This site asks a binder to cover exposed aromatic side chains while also satisfying the acidic groups beside them, which are costly to bury without a partner. The target is the Schizosaccharomyces pombe CTO1 family protein C17G9.12c, and the binder is a nanobody. All structures and binding effects here are computed, not measured.

Target: MLYIVDFDETITTYDTIHLLAEAVNKPEEWSVISDKYWQEYLAWREALPHSTTLTSYLPLLGGSRYLEEASIKRIEKSQYFSGLSEGALDNIVQLITLRAGFVEFINALVPDLRVSKTIFHVLSVNWSARVIEQTLLHHTDLTADLLCVHANDFDFDTSTNTTNGRILARNASSLLMNSTDKVREFRRIVQTDAVSSPLNVVYIGDSPTDFGCLQISPISILMRSNQKYYDILSRFEDVQLVDISEFPVQKAVPGKKIIYTCSDWCAIQKAFLA

Starting binder: EVQLVESGGGLVQPGGSLRLSCAASGFTVSSNYMSWVRQAPGKGLEWIGRIYTSGSTSYNPSLKSLVTISRDNSKNTLYLQMNSLRAEDTATYYCARSQWYRHGSDYWGQGTTVTVSS

Predicted structure:
Amino acid sequence: MLYIVDFDETITTYDTIHLLAEAVNKPEEWSVISDKYWQEYLAWREALPHSTTLTSYLPLLGGSRYLEEASIKRIEKSQYFSGLSEGALDNIVQLITLRAGFVEFINALVPDLRVSKTIFHVLSVNWSARVIEQTLLHHTDLTADLLCVHANDFDFDTSTNTTNGRILARNASSLLMNSTDKVREFRRIVQTDAVSSPLNVVYIGDSPTDFGCLQISPISILMRSNQKYYDILSRFEDVQLVDISEFPVQKAVPGKKIIYTCSDWCAIQKAFLA
Amino acid sequence: EVQLVESGGGLVQPGGSLRLSCAASGFTVSSNYMSWVRQAPGKGLEWIGRIYTSGSTSYNPSLKSLVTISRDNSKNTLYLQMNSLRAEDTATYYCARSQWYRHGSDYWGQGTTVTVSS
């Protein structure tokens, strides 16, 4: 099995990006940046037309690129994330809690990961691949050689061992900012690993940034972090939502993409790892 | 379950004051960024202001002198104090849990309507 998994509110209980900004502890400077993004997001969100299919909805999500790029540019221009130490990042890891059943699930996979029967990737729009890696290494039996994180990351000034204010792509061809970017990198991961081994692909995510990957993955799982996201998908004519306890569905409805749903990792383990 | 319930709307005379409430359940208000947003009839969404986890507030510059955002952590409730109300302040007022840079992750209440009329 090739697992490609979102981080925030899929592996973690809560969104973690705000913890990165809070570690800098410059709330007035942050509010200038964050409020501008929020205003641009509100305008973009209001202008979205209604969609009756996931297929028609996904290009609209991709239309957010300009506001995501503008926000990253404002962050870099202001140097907001400059001077952040490894110790400050380590403090963030200690604030992160994992969703129920994840530790048990991933630790059950470790024997198969070591012999390449299974492969595990994280694919995230988060700004710190380092925080993702350290969170997983701290809480699980994963070792660095068994884990690959595709996300954004803070660039470090090696002379000071602190961040230099830039946000760069890590294990990705360019910055990961929206659903379209995740689809791009999902395809790169599958192409790379399909050359080395024919594995079934599972994508697991919770939010609209995952919807592109949920459409194209052979096996797709929505982690129900928020009823709003379930409701969005349930309205689409080309989507069939199925509780993970019914995996594998023997007969799909023609013209619909099956997306399995669950509330925790215990349900995934029961369905996949018996 | 995450729930946001706005209250305190109604009819008020020009020059009047009003305090809106947003009762939250299923999450902790003080651990999230919370926003007030309004929509006048036939108009787009207008951001009013935000309160951060630190307790710091920020406001739309055009409204800054007229509004104050606060919270009561013991009641898990967000407030919007509005003063010197005008006819153009007639709108539906929403509280929202504003997610960071994740699309569609924002959560909204049903809103409460304020009518400023003599």

Numbering is sequential along each chain, not by an antibody scheme. The starting binder is the current lead until a mutant surpasses it.

Entry for the mutant with H to M at position 103, in CDR3. Predicted verdict: severely impaired binder. Binder H103 hydrogen-bonds to target S64 and E68. Methionine cannot offer equivalent bonds, a plausible cause, but the mutant cannot be placed reliably enough to tell.

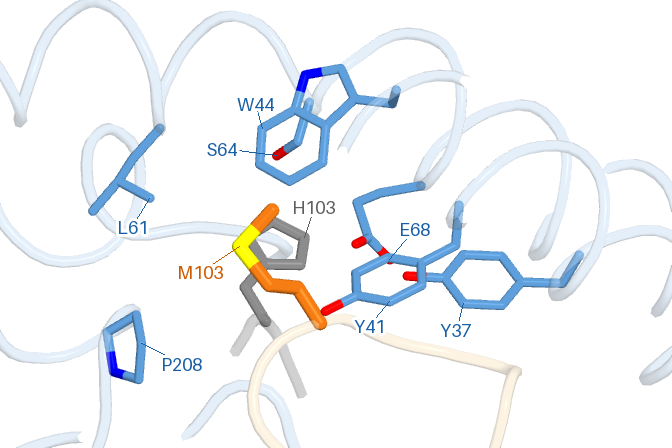
H to M at position 103 near target S64 and E68, with the old side chain gray, the new orange and the target blue. Each close-up shows one of several predicted models, with close polar atoms joined by dashes; the text counts only contacts that most of the models share.

Substituting R to A at position 97, Q to R at 99 and H to T at 103 probably reduces predicted affinity. Within CDR3, A97 loses a faint contact with target N226, while R99 gains a salt bridge to target E9. T103 keeps the bonds to target S64 and E68. Binder W100 leaves target I17, but the contacts identify no clear culprit.

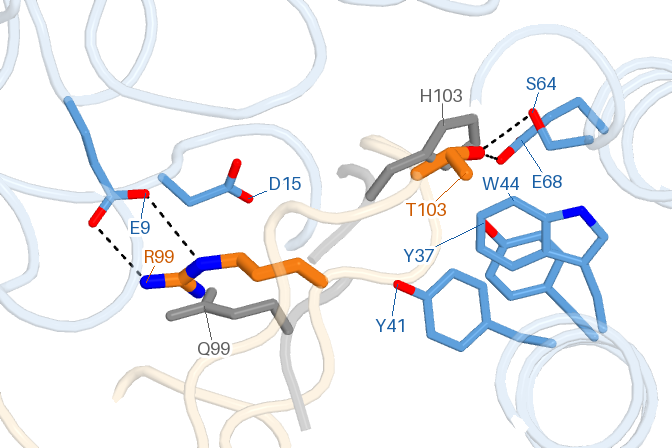
H to T at position 103 and Q to R at 99, with target E9, S64 and E68.

With Y to K at position 101 and H to T at 103, modelled binding gets worse. Lysine touches target I17 and W127 but gives up tyrosine's contacts with target W30, Y37 and S71. T103 still bonds to target E68. Losing a ring among aromatic neighbours may be the cost.

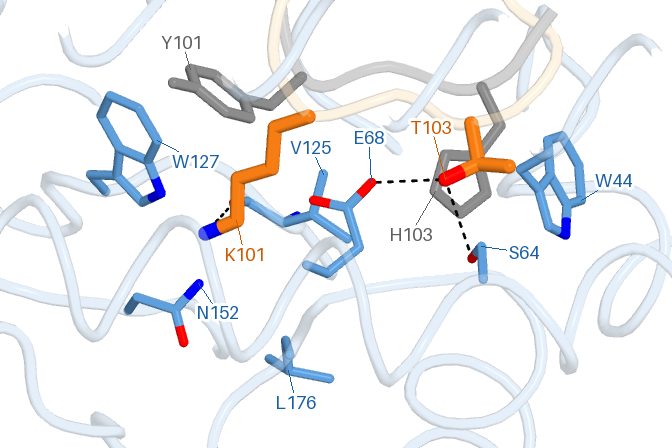
Y to K at position 101 and H to T at 103, with target W44, E68 and W127.

The predicted outcome of Q to P at position 99 with H to T at 103 is an improvement. Glutamine only grazes target D15, whereas proline rests against target W38 and Y41. Threonine adds packing against target Y41 and W44 while bonding to S64 and E68. Better coverage of these rings may explain the gain, and both mutations enter the current lead.

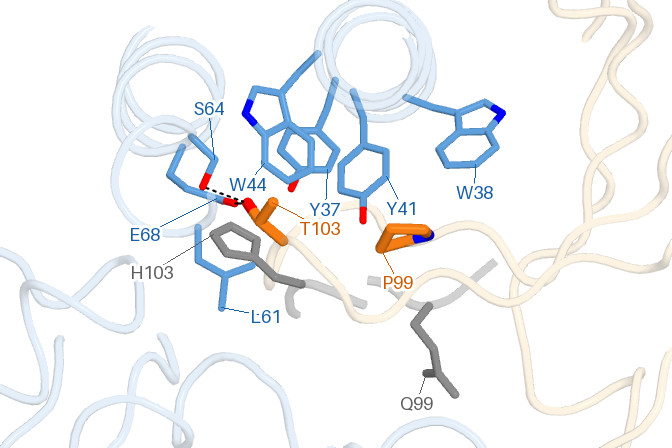
H to T at position 103 and Q to P at 99, with target W38, Y41 and W44.

Entry for P to Q at position 99 with T to Y at 103. Predicted verdict: severely impaired binder. Q99 has no stable partner, and Y103 trades threonine's contacts for target N178 and T209. Tyrosine may be too bulky for the niche beside target S64.

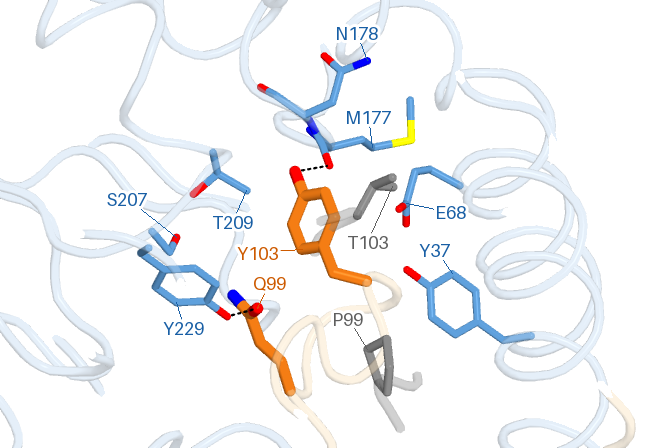
T to Y at position 103 and P to Q at 99, with target N178 and T209.

Combining S to R at position 56, S to V at 98 and P to Q at 99 reduces computed affinity. In CDR2, R56 extends serine's marginal contact with target P27 to E28 and S31. V98, like serine, touches target W38. Q99 bonds to target E9, but the new polar contacts apparently fail to repay proline's lost packing.

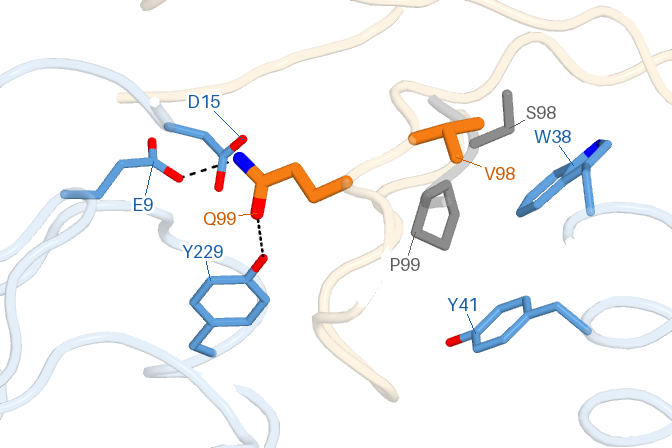
P to Q at position 99 and S to V at 98, with target E9, W38 and Y41.

For T to S at position 53 with P to Q at 99, predicted binding gets worse. Serine preserves the CDR2 hydrogen bond to target E22. The likelier cost lies in CDR3, where position 99 releases target W38 and Y41, and binder W100 releases target I17 and H18.

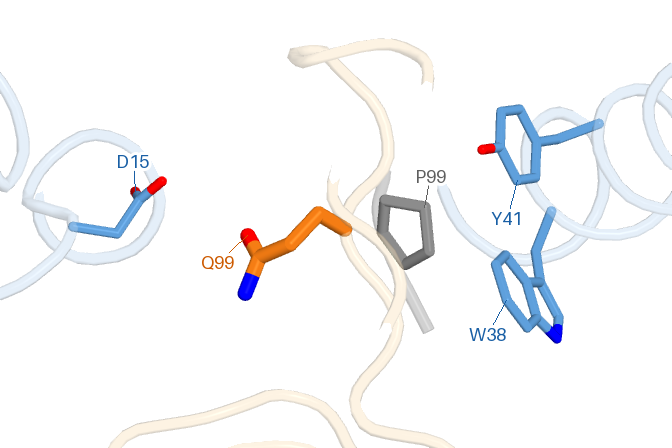
P to Q at position 99, with target D15, W38 and Y41.

The modelled result of P to Q at position 99 with W to F at 100 is a gain. Proline's packing disappears again, but phenylalanine retains tryptophan's partners, target I17, H18, W30 and W127, and adds S34. Binder R102 gains a salt bridge to target D206. The smaller ring may let the loop settle better. The current lead now carries Q99, F100 and T103.

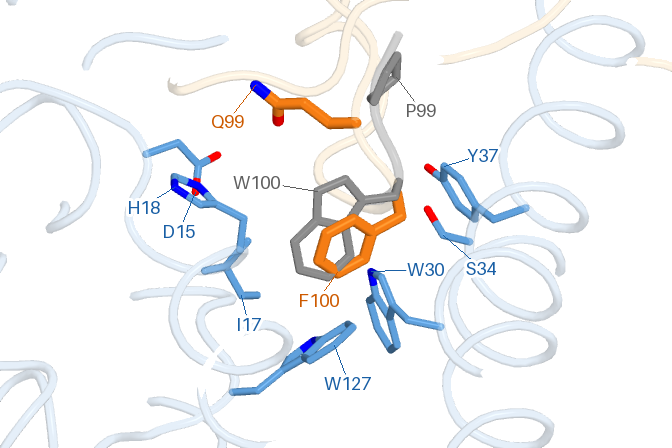
W to F at position 100 and P to Q at 99, with target W30, S34 and W127.

Entry for Y to H at position 101. Predicted verdict: improved binder. Tyrosine in the current lead faces target D15, I17 and V125. Histidine instead nestles among target Y37, I72 and W127, hydrogen-bonding to E68 and S71 and, through its backbone, to Y37. A compact polar ring seems suited to this partly aromatic, partly acidic pocket. Binder Q99 also gains a bond to target Y37. This lone mutation joins the current lead.

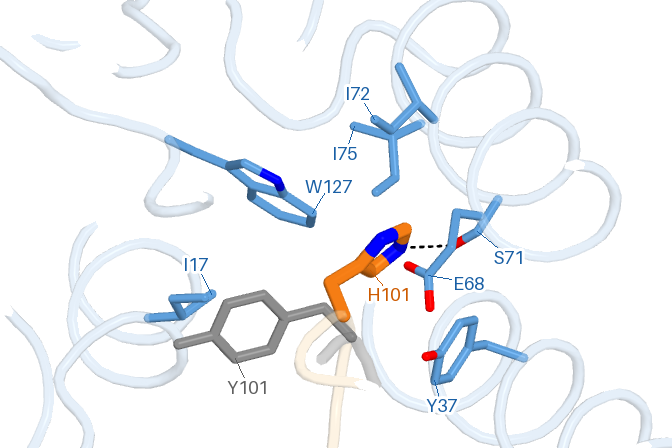
Y to H at position 101, with target Y37, E68, S71 and W127.

Substituting S to D at position 98 and S to K at 105 sharply reduces predicted affinity. Binder S98 lies against target W38, and the backbone of binder S105 bonds to target Y229. Larger, charged residues may disrupt this fit, but no dependable structure emerges to show how.

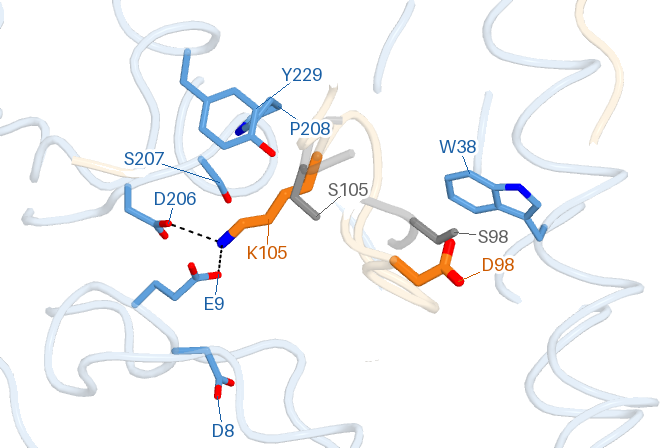
S to K at position 105 and S to D at 98, with target W38 and Y229.

With F to W at position 100, H to Y at 101 and S to A at 105, expected binding weakens. A105 keeps the backbone bond to target Y229. W100 exchanges phenylalanine's partners for target H18, and Y101 retains target S71 and W127 but lacks Y37, E68 and I72. The larger rings seem the likelier cause.

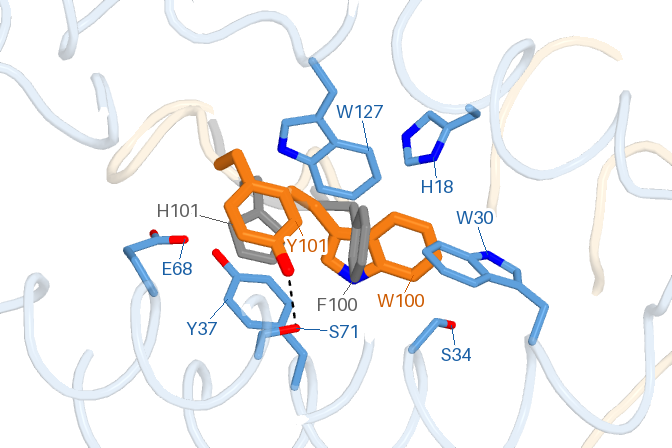
H to Y at position 101 and F to W at 100, with target H18, S71 and W127.

The predicted outcome of S to D at position 98, F to V at 100 and R to F at 102 is essentially no change. D98 still touches target W38, and V100 keeps target W30 and S34. F102 abandons arginine's salt bridges to target E9, D15 and D206 and lies against target Y41, E68, P208 and T209, which may compensate. Aspartate's tolerance here casts suspicion on binder K105 earlier, though the backgrounds differ. The current lead stands.

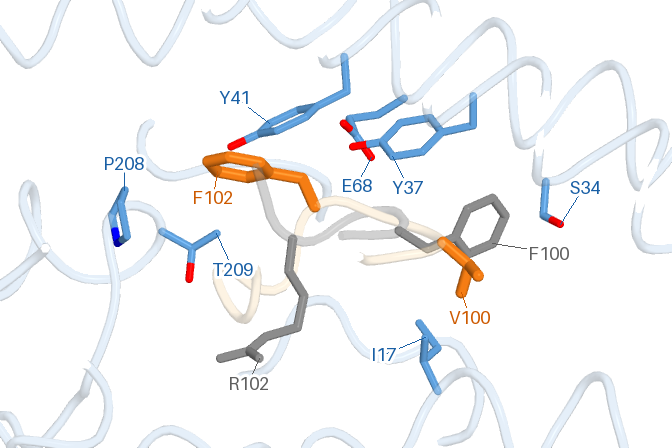
R to F at position 102 and F to V at 100, with target S34, Y41 and P208.

Entry for S to R at position 56, F to W at 100 and H to Y at 101. Predicted verdict: impaired binder. R56 again bonds to target S31, but W100 loses target S34 and Y37, and Y101 turns toward target D15, I17 and V125. Vacating histidine's pocket plausibly outweighs the added CDR2 contacts.

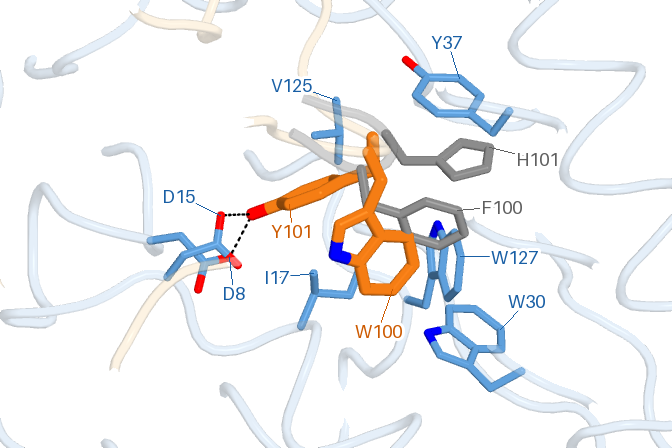
H to Y at position 101 and F to W at 100, with target D15, I17 and V125.

Combining F to W at position 100, H to Y at 101 and G to A at 104 greatly reduces computed affinity. W100 keeps only target S34, and Y101 lacks the bond to target E68. A104 loses glycine's backbone bonds to target Y41 and K228, meeting P208 and Y229 instead. The same ring mutations cost less in other mutants, suggesting that the added methyl displaces the loop.

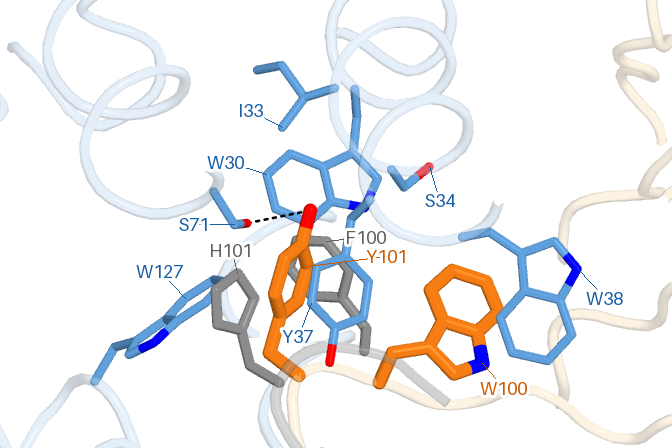
H to Y at position 101 and F to W at 100, with target S34, Y37 and S71.

The best design carries W to F at position 100, Y to H at 101 and H to T at 103. It is predicted to bind far better than the start, with a confidently modelled interface.

Final binder: EVQLVESGGGLVQPGGSLRLSCAASGFTVSSNYMSWVRQAPGKGLEWIGRIYTSGSTSYNPSLKSLVTISRDNSKNTLYLQMNSLRAEDTATYYCARSQFHRTGSDYWGQGTTVTVSS

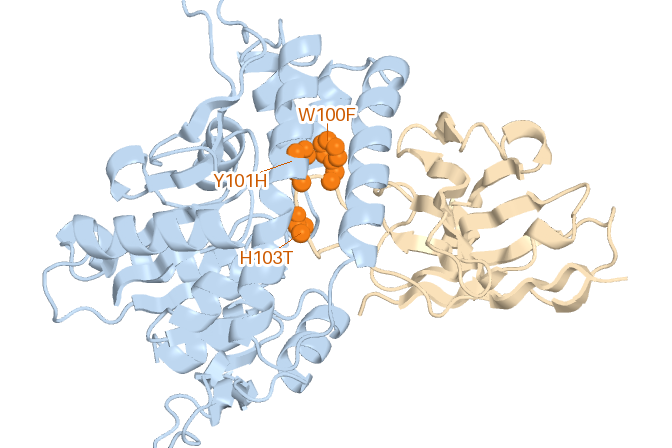
The final complex, with the target pale blue, the binder pale orange and the mutated side chains as orange spheres.

The predictions favor compact CDR3 side chains that combine packing with hydrogen bonding: phenylalanine at 100 against target W30 and W127, histidine at 101 bonding to target E68 and S71, threonine at 103 beside target W44 and S64, and glycine at 104. Only histidine's benefit is isolated by a single mutation. Arginine at 102 complements the acidic cluster, although one mutant with phenylalanine there fares about as well. Proline at 99 appears helpful alongside binder W100, while glutamine serves alongside F100.

Outside the loop, binder W47 and W108 cover target W38 and L42, and binder R50, Y52 and S58 engage target D35, all untested by mutation. The predictions disfavor methionine at 103 and combinations bringing tyrosine to 103, lysine to 101 or 105, alanine to 104, or the larger rings back to 100 and 101.